The target is a GNAT superfamily N-acetyltransferase from Bacillales.

Target sequence: MQSTFTLRTASASDKERLATLRMKVMAPDFERHGLESERVQEYFNKKFDPSLTYIIESEDIFVGCISVKPEDNGHHIEHFYIKPEYQGKGFGSNVLKHIMDENYAKGEVLSLAVFKGSASKAFYEKYGFEVVDEESFVDWLRFTYK

Starting binder sequence: DERLRRAADELEEELERHADRNPHVRRALEKLRRAKRLPDRDARRAYRRIASDVMYLPGMENPAFDVLINA

Modelled complex:
Amino acid sequence: MQSTFTLRTASASDKERLATLRMKVMAPDFERHGLESERVQEYFNKKFDPSLTYIIESEDIFVGCISVKPEDNGHHIEHFYIKPEYQGKGFGSNVLKHIMDENYAKGEVLSLAVFKGSASKAFYEKYGFEVVDEESFVDWLRFTYK
Amino acid sequence: DERLRRAADELEEELERHADRNPHVRRALEKLRRAKRLPDRDARRAYRRIASDVMYLPGMENPAFDVLINA
């Protein structure tokens, strides 16, 4: 692992910082689809659960976050954001691989959603995620453990 | 859980109010109706996906979203 990171469980005090990071990272997606700021912020406020969210740190510096929610047959990944200044340094791929390894269970799945037009889709497809459903704004992706 | 079924019914009513004016809502309504015929576990996943997507649309205010987007 070339980019060293640690994960800590988020707390309620992290919410504002993560909401700010999300708006920054997701702005291209929100603008592409003409989504109103109030609606996208309300979505985060209703979905955010600090007990299911990890803060990604490198040498005690805030790098990003990832939420992992238990499901009937696996887990659902959401709120996976890396600060722009840490993008392209391997944090995203290393964190994803770590989560995939930590939650290994033969026959179980990892699921997530990406906005249509997002470069993130190719990233997840590289790791074996496949589109399993399409909605108006997002594609739903799934990885199945073998 | 009966709570999820009631929330799905409420979402259906909300979508019906918008379907004539928005093809995305009409598609979501069709998917929701199909989802209601699935076993509860599969229906739960479909409800969450549908609700999470349509909640982005203007004017989509309904208590059912509090239940369904975290199902």

Every structure and every effect described here was computed rather than measured.

The first step, Asp53 to Ser in the binder's third helix, was predicted to make it less potent at binding the target. Asp53 had lain against the target's Glu135 and Ser136, hydrogen bonding to Ser136 and to the backbone there and at Phe137. The variant could not be placed with confidence. Serine is shorter and uncharged, and probably could not replace a carboxylate that accepted several bonds at once.

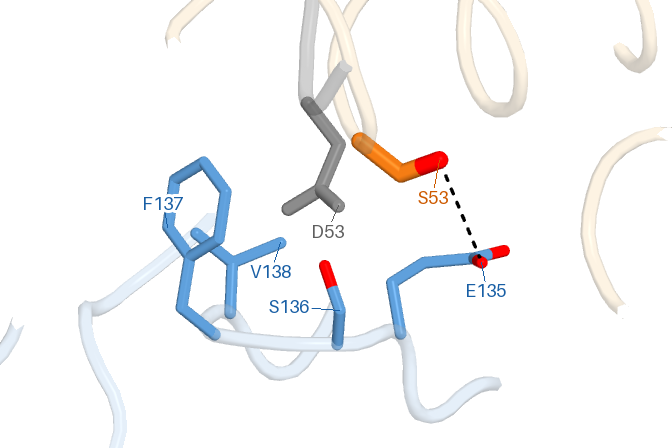
Asp53 to Ser beside target Glu135 to Val138, with the old side chain gray, the new one orange and target residues blue. Dashes in these pictures mark polar contacts in a single prediction; the discussion ignores those that don't recur across predictions.

The next step paired Arg41 to Ile with Arg48 to Lys, and was computed to be affinity-reducing. In the third helix, Arg41 had rested on the target's Asp72, and Arg48 had formed a salt bridge with its Glu71. Isoleucine removed a positive charge near this acidic loop, while lysine kept one with less reach. Either could have mattered, and the variant's pose was too uncertain to say.

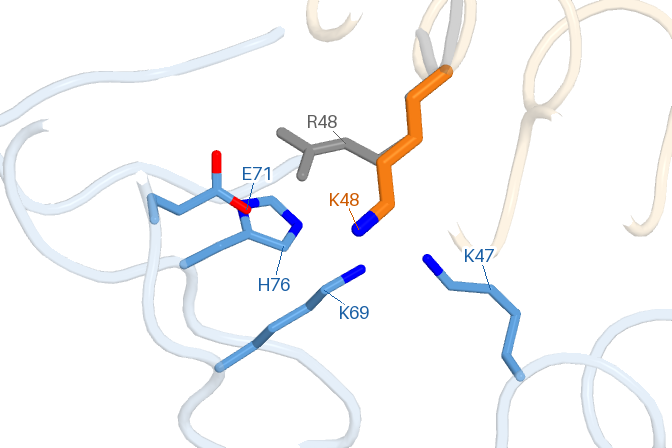
Arg48 to Lys, overlaid on the earlier pose, near target Lys47, Lys69 and Glu71.

After Arg27 to Phe and Ala28 to Ser, both in the second helix, the binder showed a predicted gain in affinity. Arg27 had only grazed the target's Ser136, whereas Phe27 lay across Glu134, Glu135 and Ser136. Ser28 brushed Ser136, where alanine had made no lasting contact. A flat ring can cover backbone and side-chain carbons even on a polar surface, which may have helped here. This variant became the working design.

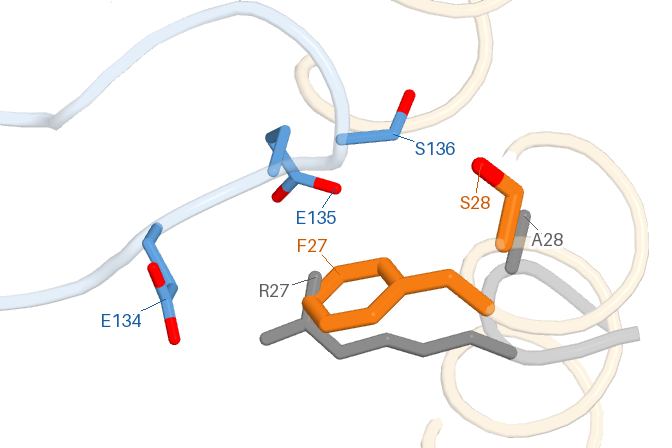
Arg27 to Phe and Ala28 to Ser beside target Glu134, Glu135 and Ser136.

With Phe27 returned to Arg and Ser28 retained, the modelled grip on the target loosened. Arginine found no stable partner despite the nearby glutamates, and the binder's His24 lost its packing on target Phe137, as did Lys31 and Arg49 on target Glu135. This isolated the contribution of Phe27, suggesting that covering this patch mattered more than matching its charge. Phe27 stayed.

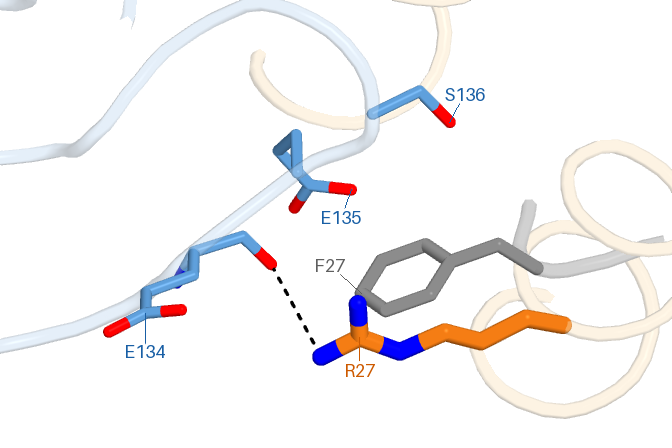
Phe27 to Arg beside target Glu134, Glu135 and Ser136.

With Arg41 to Gln and Leu57 to Phe, predicted affinity was lower than that of the working design. Gln41 gave up a faint contact with the target's Asp72. In the loop after the third helix, Phe57 still packed on target Phe137, as leucine had, but the position lost its backbone hydrogen bond to target Arg39. The larger ring may have displaced the loop, though the two mutations were not separated. Neither was kept.

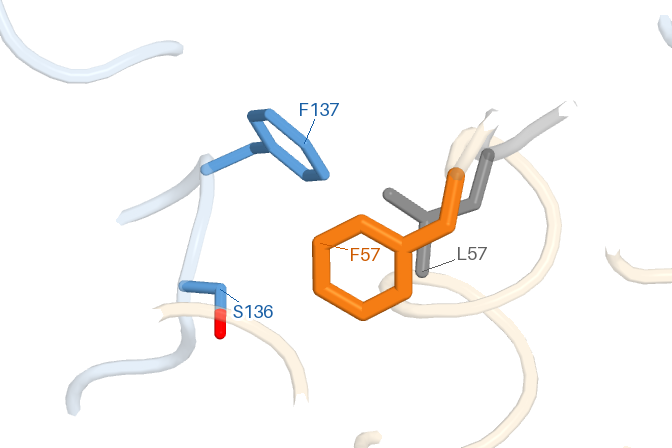
Leu57 to Phe beside target Ser136 and Phe137.

His24 to Leu with Lys31 to Asn was predicted to leave the binder far less potent. From the second helix, His24 had hydrogen bonded to the target's Ser136 and packed on Phe137. Lys31 had formed salt bridges with Asp133 and Glu135 and bonded to the backbone of Glu134. No reliable pose emerged. Leucine's side chain cannot hydrogen bond, and asparagine is short and neutral, so either mutation could have weakened the hold on this acidic edge.

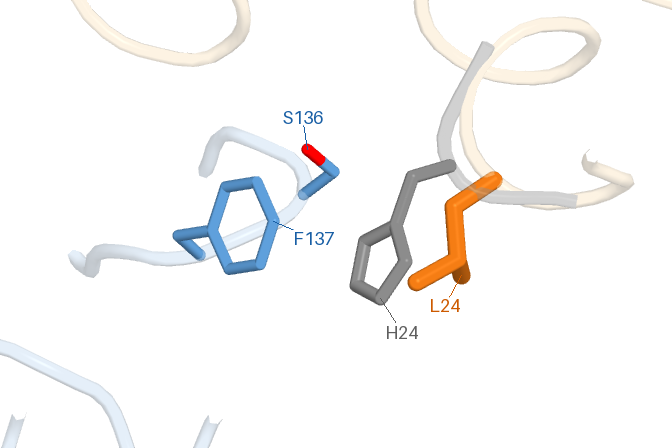
His24 to Leu, overlaid on the earlier pose, beside target Ser136 and Phe137.

Met55 to Trp, in the third helix, came out of the calculation as affinity-enhancing. Methionine had packed on Tyr43 and Lys46 of a target helix, with its backbone bonded to Arg39. Tryptophan kept those contacts, spread onto Arg39 and Glu42, and added a hydrogen bond to the backbone of Arg39. Its broad ring apparently suited a surface formed by a tyrosine and the carbon stems of long charged residues. Trp55 joined the working design.

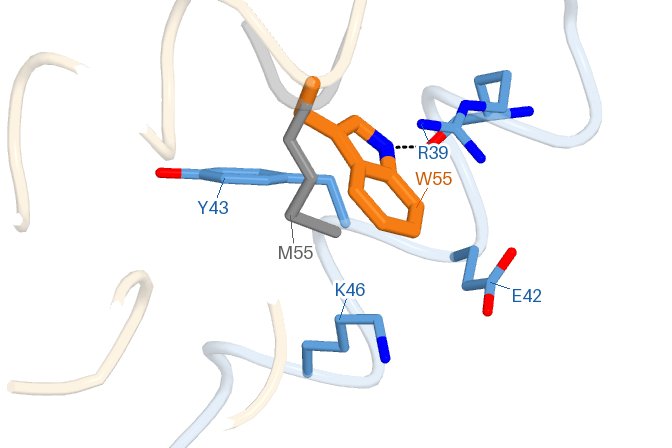
Met55 to Trp against target Arg39, Glu42, Tyr43 and Lys46.

Ser52 to Phe together with Tyr56 to Ile brought a large predicted loss in affinity. Both sat in the third helix, where Ser52 had hydrogen bonded to the target's Tyr43, and Tyr56 had nestled among its Leu35, Val40, Tyr43, Phe115 and Phe137. The model could not settle on a binding position. Isoleucine may have underfilled that hydrophobic pocket, phenylalanine may have crowded Tyr43, or both.

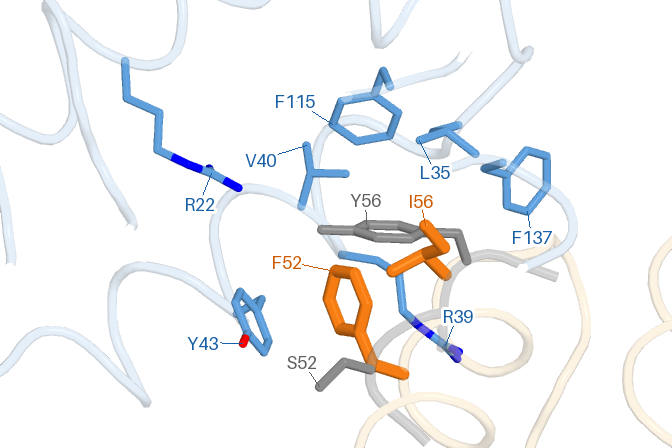
Tyr56 to Ile and Ser52 to Phe among target Leu35, Val40, Tyr43, Phe115 and Phe137.

The computed grip loosened sharply when Asp53 to Ser was combined with Leu57 to Gly. Asp53 had by then been bonding to the target backbone at Ser136, Phe137 and Val138, while Leu57 packed on Phe137. The resulting pose was unreliable. Since Ser53 had already fared worse alone, losing the carboxylate was a plausible cause, and the step said little about glycine itself.

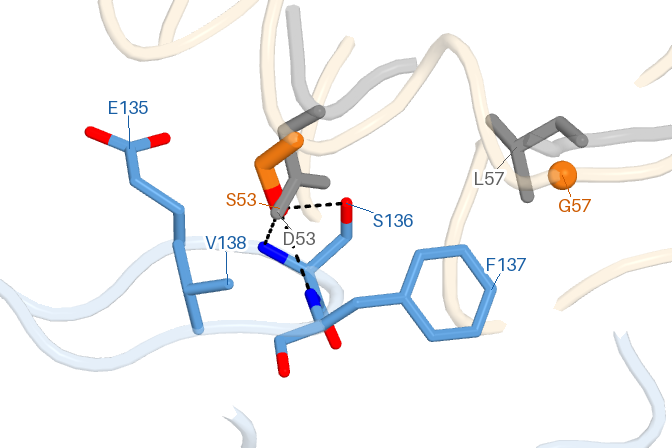
Asp53 to Ser and Leu57 to Gly beside target Glu135, Ser136, Phe137 and Val138.

With Ile50 to Thr and Leu57 to Gly, modelled affinity was far higher than that of the working design. In the third helix, Thr50 hydrogen bonded to the target's Glu135, which isoleucine had only skimmed. Gly57 gave up leucine's packing and just brushed target Arg39 and Phe137. Meanwhile, the binder's His24 regained contact with Phe137, and Asp53 bonded to Ser136 again. Glycine's small size and flexibility may have let its neighbours seat better, though the new hydroxyl could also have contributed. Both mutations were carried forward.

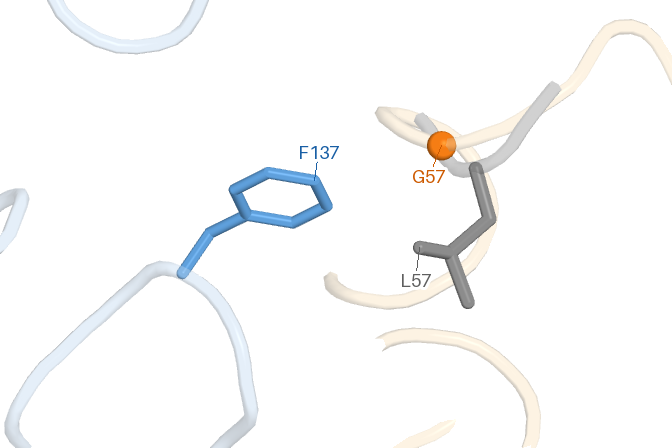
Leu57 to Gly beside target Phe137.

His24 to Tyr with Pro58 to Glu rendered the binder much less potent in the prediction. His24 had fitted against the target's Ser136 and Phe137, while Pro58, in the loop after the third helix, had scarcely reached target Arg39. No dependable complex was obtained. Tyrosine may have fitted poorly in histidine's place, or replacing the rigid proline may have unsettled the loop, despite offering Arg39 an opposite charge.

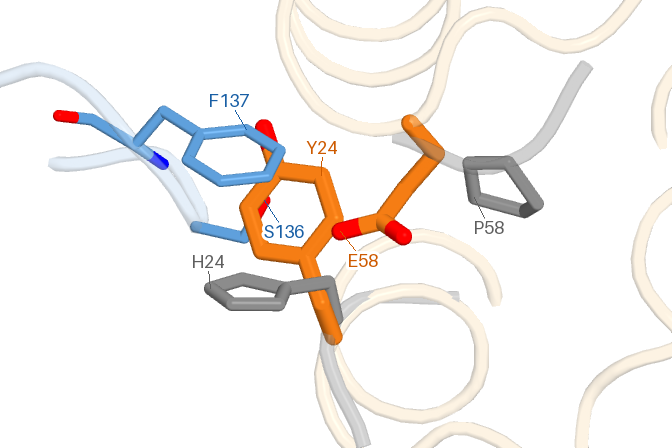
His24 to Tyr and Pro58 to Glu, overlaid on the earlier pose, with target Ser136 and Phe137.

Lys31 to Arg with Pro58 to Gln was computed to be strongly affinity-reducing. Lysine's compact amino group had engaged the target's Asp133, Glu135 and the backbone of Glu134 together, and arginine's wider tip may not have matched that arrangement. This was also another unfavorable pair that removed Pro58, so loop shape was an equally possible explanation. The uncertain pose could not distinguish them.

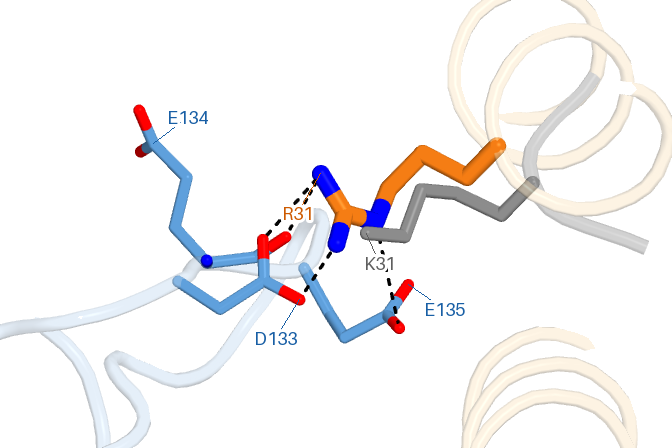
Lys31 to Arg beside target Asp133, Glu134 and Glu135.

After Arg49 to Lys and Asn70 to His, the binder showed a steep predicted loss in affinity. Arg49, in the third helix, had formed a salt bridge with the target's Glu71, bonded to Ser111 and lain on Trp140. Asn70, in the fourth helix, had bonded to the backbone of target Lys46. The variant had no convincing pose. Lysine lacks the flat, multiply bonding tip that probably let arginine serve all these partners, although histidine may also have disrupted the bond at position 70.

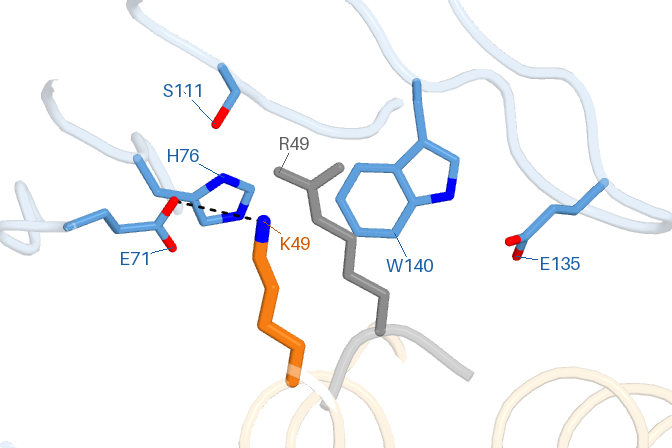
Arg49 to Lys near target Glu71, Ser111, Glu135 and Trp140.

The modelled grip of the variant carrying His24 to Arg and Arg41 to Lys loosened greatly. Arg41 had been only marginally in touch with the target's Asp72, whereas His24 had packed on Ser136 and Phe137. The binder's placement was again doubtful. Leucine, tyrosine and arginine at position 24 had now all appeared in much poorer variants, which suggested a preference for histidine's small polar ring, though each came with a second mutation.

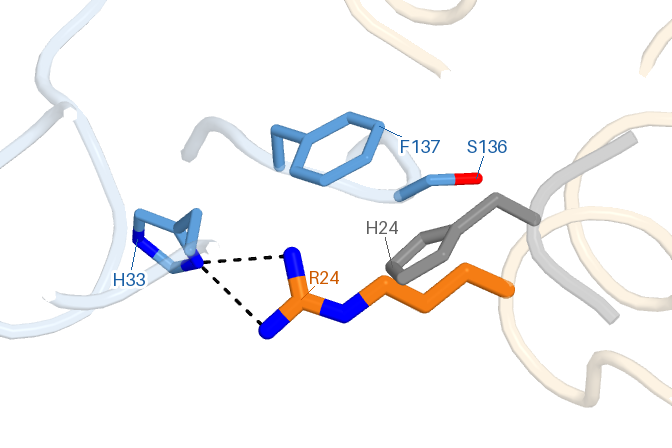
His24 to Arg near target His33, Ser136 and Phe137.

With Thr50 to Ile and Trp55 to Phe, predicted affinity was about the same as that of the working design. Ile50 lost the hydrogen bond to the target's Glu135. Phe55 lost tryptophan's bond to the backbone of target Arg39 but still covered Arg39, Glu42, Tyr43 and Lys46. Unless the mutations offset each other, neither bond was essential. That pointed to aromatic coverage at position 55, and to Gly57 as the likelier source of the earlier large gain. The working design kept Thr50 and Trp55.

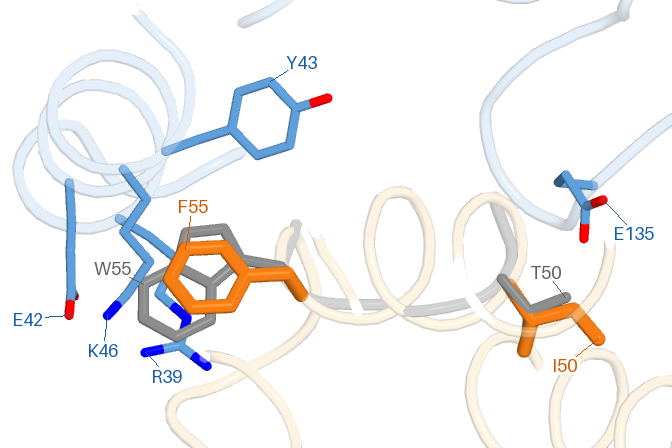
Trp55 to Phe and Thr50 to Ile with target Arg39, Glu42, Tyr43, Lys46 and Glu135.

Phe27 to Tyr with Phe65 to Tyr was expected to make the binder far less potent. Phe27 had covered the target's Glu134 to Ser136, while Phe65, in the fourth helix, had only grazed target Arg39. Each mutation added just a hydroxyl, yet no trustworthy pose remained. A hydroxyl can be costly if buried without a partner, but the contacts did not explain so large an effect.

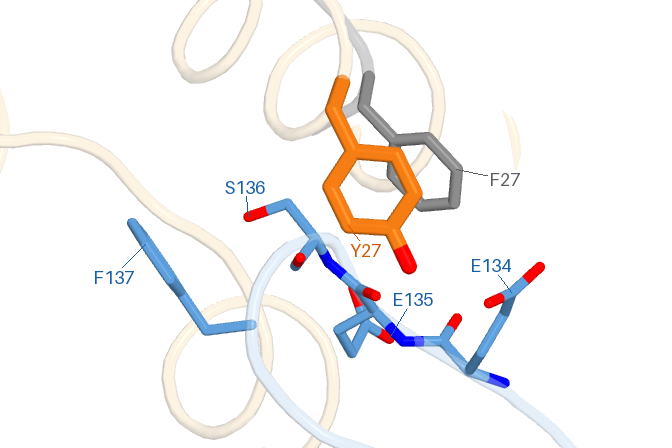
Phe27 to Tyr, overlaid on the earlier pose, beside target Glu134, Glu135, Ser136 and Phe137.

Glu61 to Arg, in the loop before the fourth helix, was predicted to be strongly affinity-reducing. Glu61 had formed a salt bridge with the target's Arg39, and the variant could not be positioned reliably. Reversing the charge presumably replaced attraction with repulsion, next to where the backbones of the binder's Trp55 and Met60 also held Arg39. Glu61 was retained.

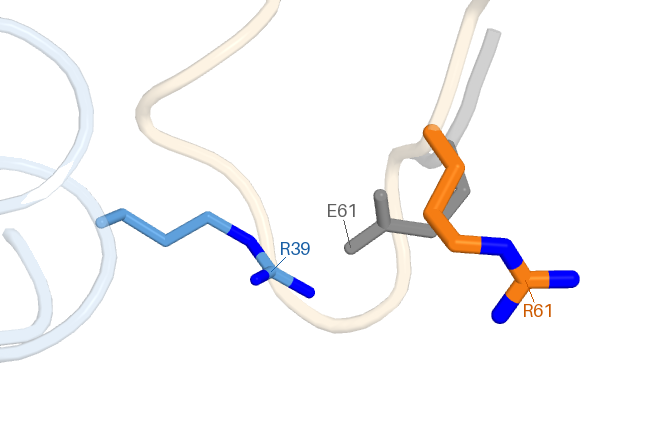
Glu61 to Arg beside target Arg39.

The best design overall carried Arg27 to Phe, Ala28 to Ser, Ile50 to Thr, Met55 to Trp and Leu57 to Gly. It had a confidently modelled interface and was predicted to bind far better than the starting design.

Final binder sequence: DERLRRAADELEEELERHADRNPHVRFSLEKLRRAKRLPDRDARRAYRRTASDVWYGPGMENPAFDVLINA

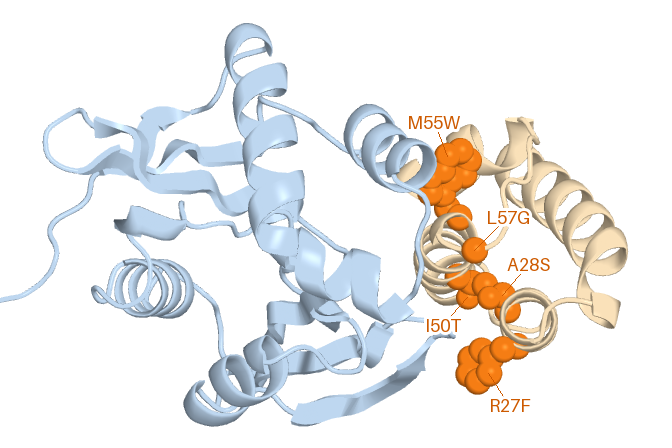
The final complex, with the target pale blue, the binder pale orange and side chains that differ from the start as orange spheres.

The predictions favored a binder that held two neighbouring parts of this target. Along the target's Asp133 to Val138, they favored a backbone-bonding carboxylate at binder position 53 and a phenylalanine lying flat at 27. On the target helix bearing Arg39 to Lys46, they favored an aromatic ring at binder position 55, with tryptophan and probably phenylalanine serving, and a negative charge at 61. Single mutations supported the choice of Asp53, Phe27, Trp55 and Glu61.

Evidence from paired mutations was less direct. It favored the binder's Tyr56 in the hydrophobic pocket between those regions, with a small Ser52 nearby, along with His24 against target Ser136 and Phe137, Lys31 at the acidic edge, and Arg49 on target Trp140. It also favored glycine at 57 followed by proline at 58, while position 50 appeared to accept threonine or isoleucine.

The predictions argued against serine at binder position 53, arginine at 27, and a positive charge at 61 facing target Arg39. They also counselled care with seemingly conservative swaps, since pairs that exchanged lysine and arginine, or turned phenylalanine into tyrosine, all fared worse.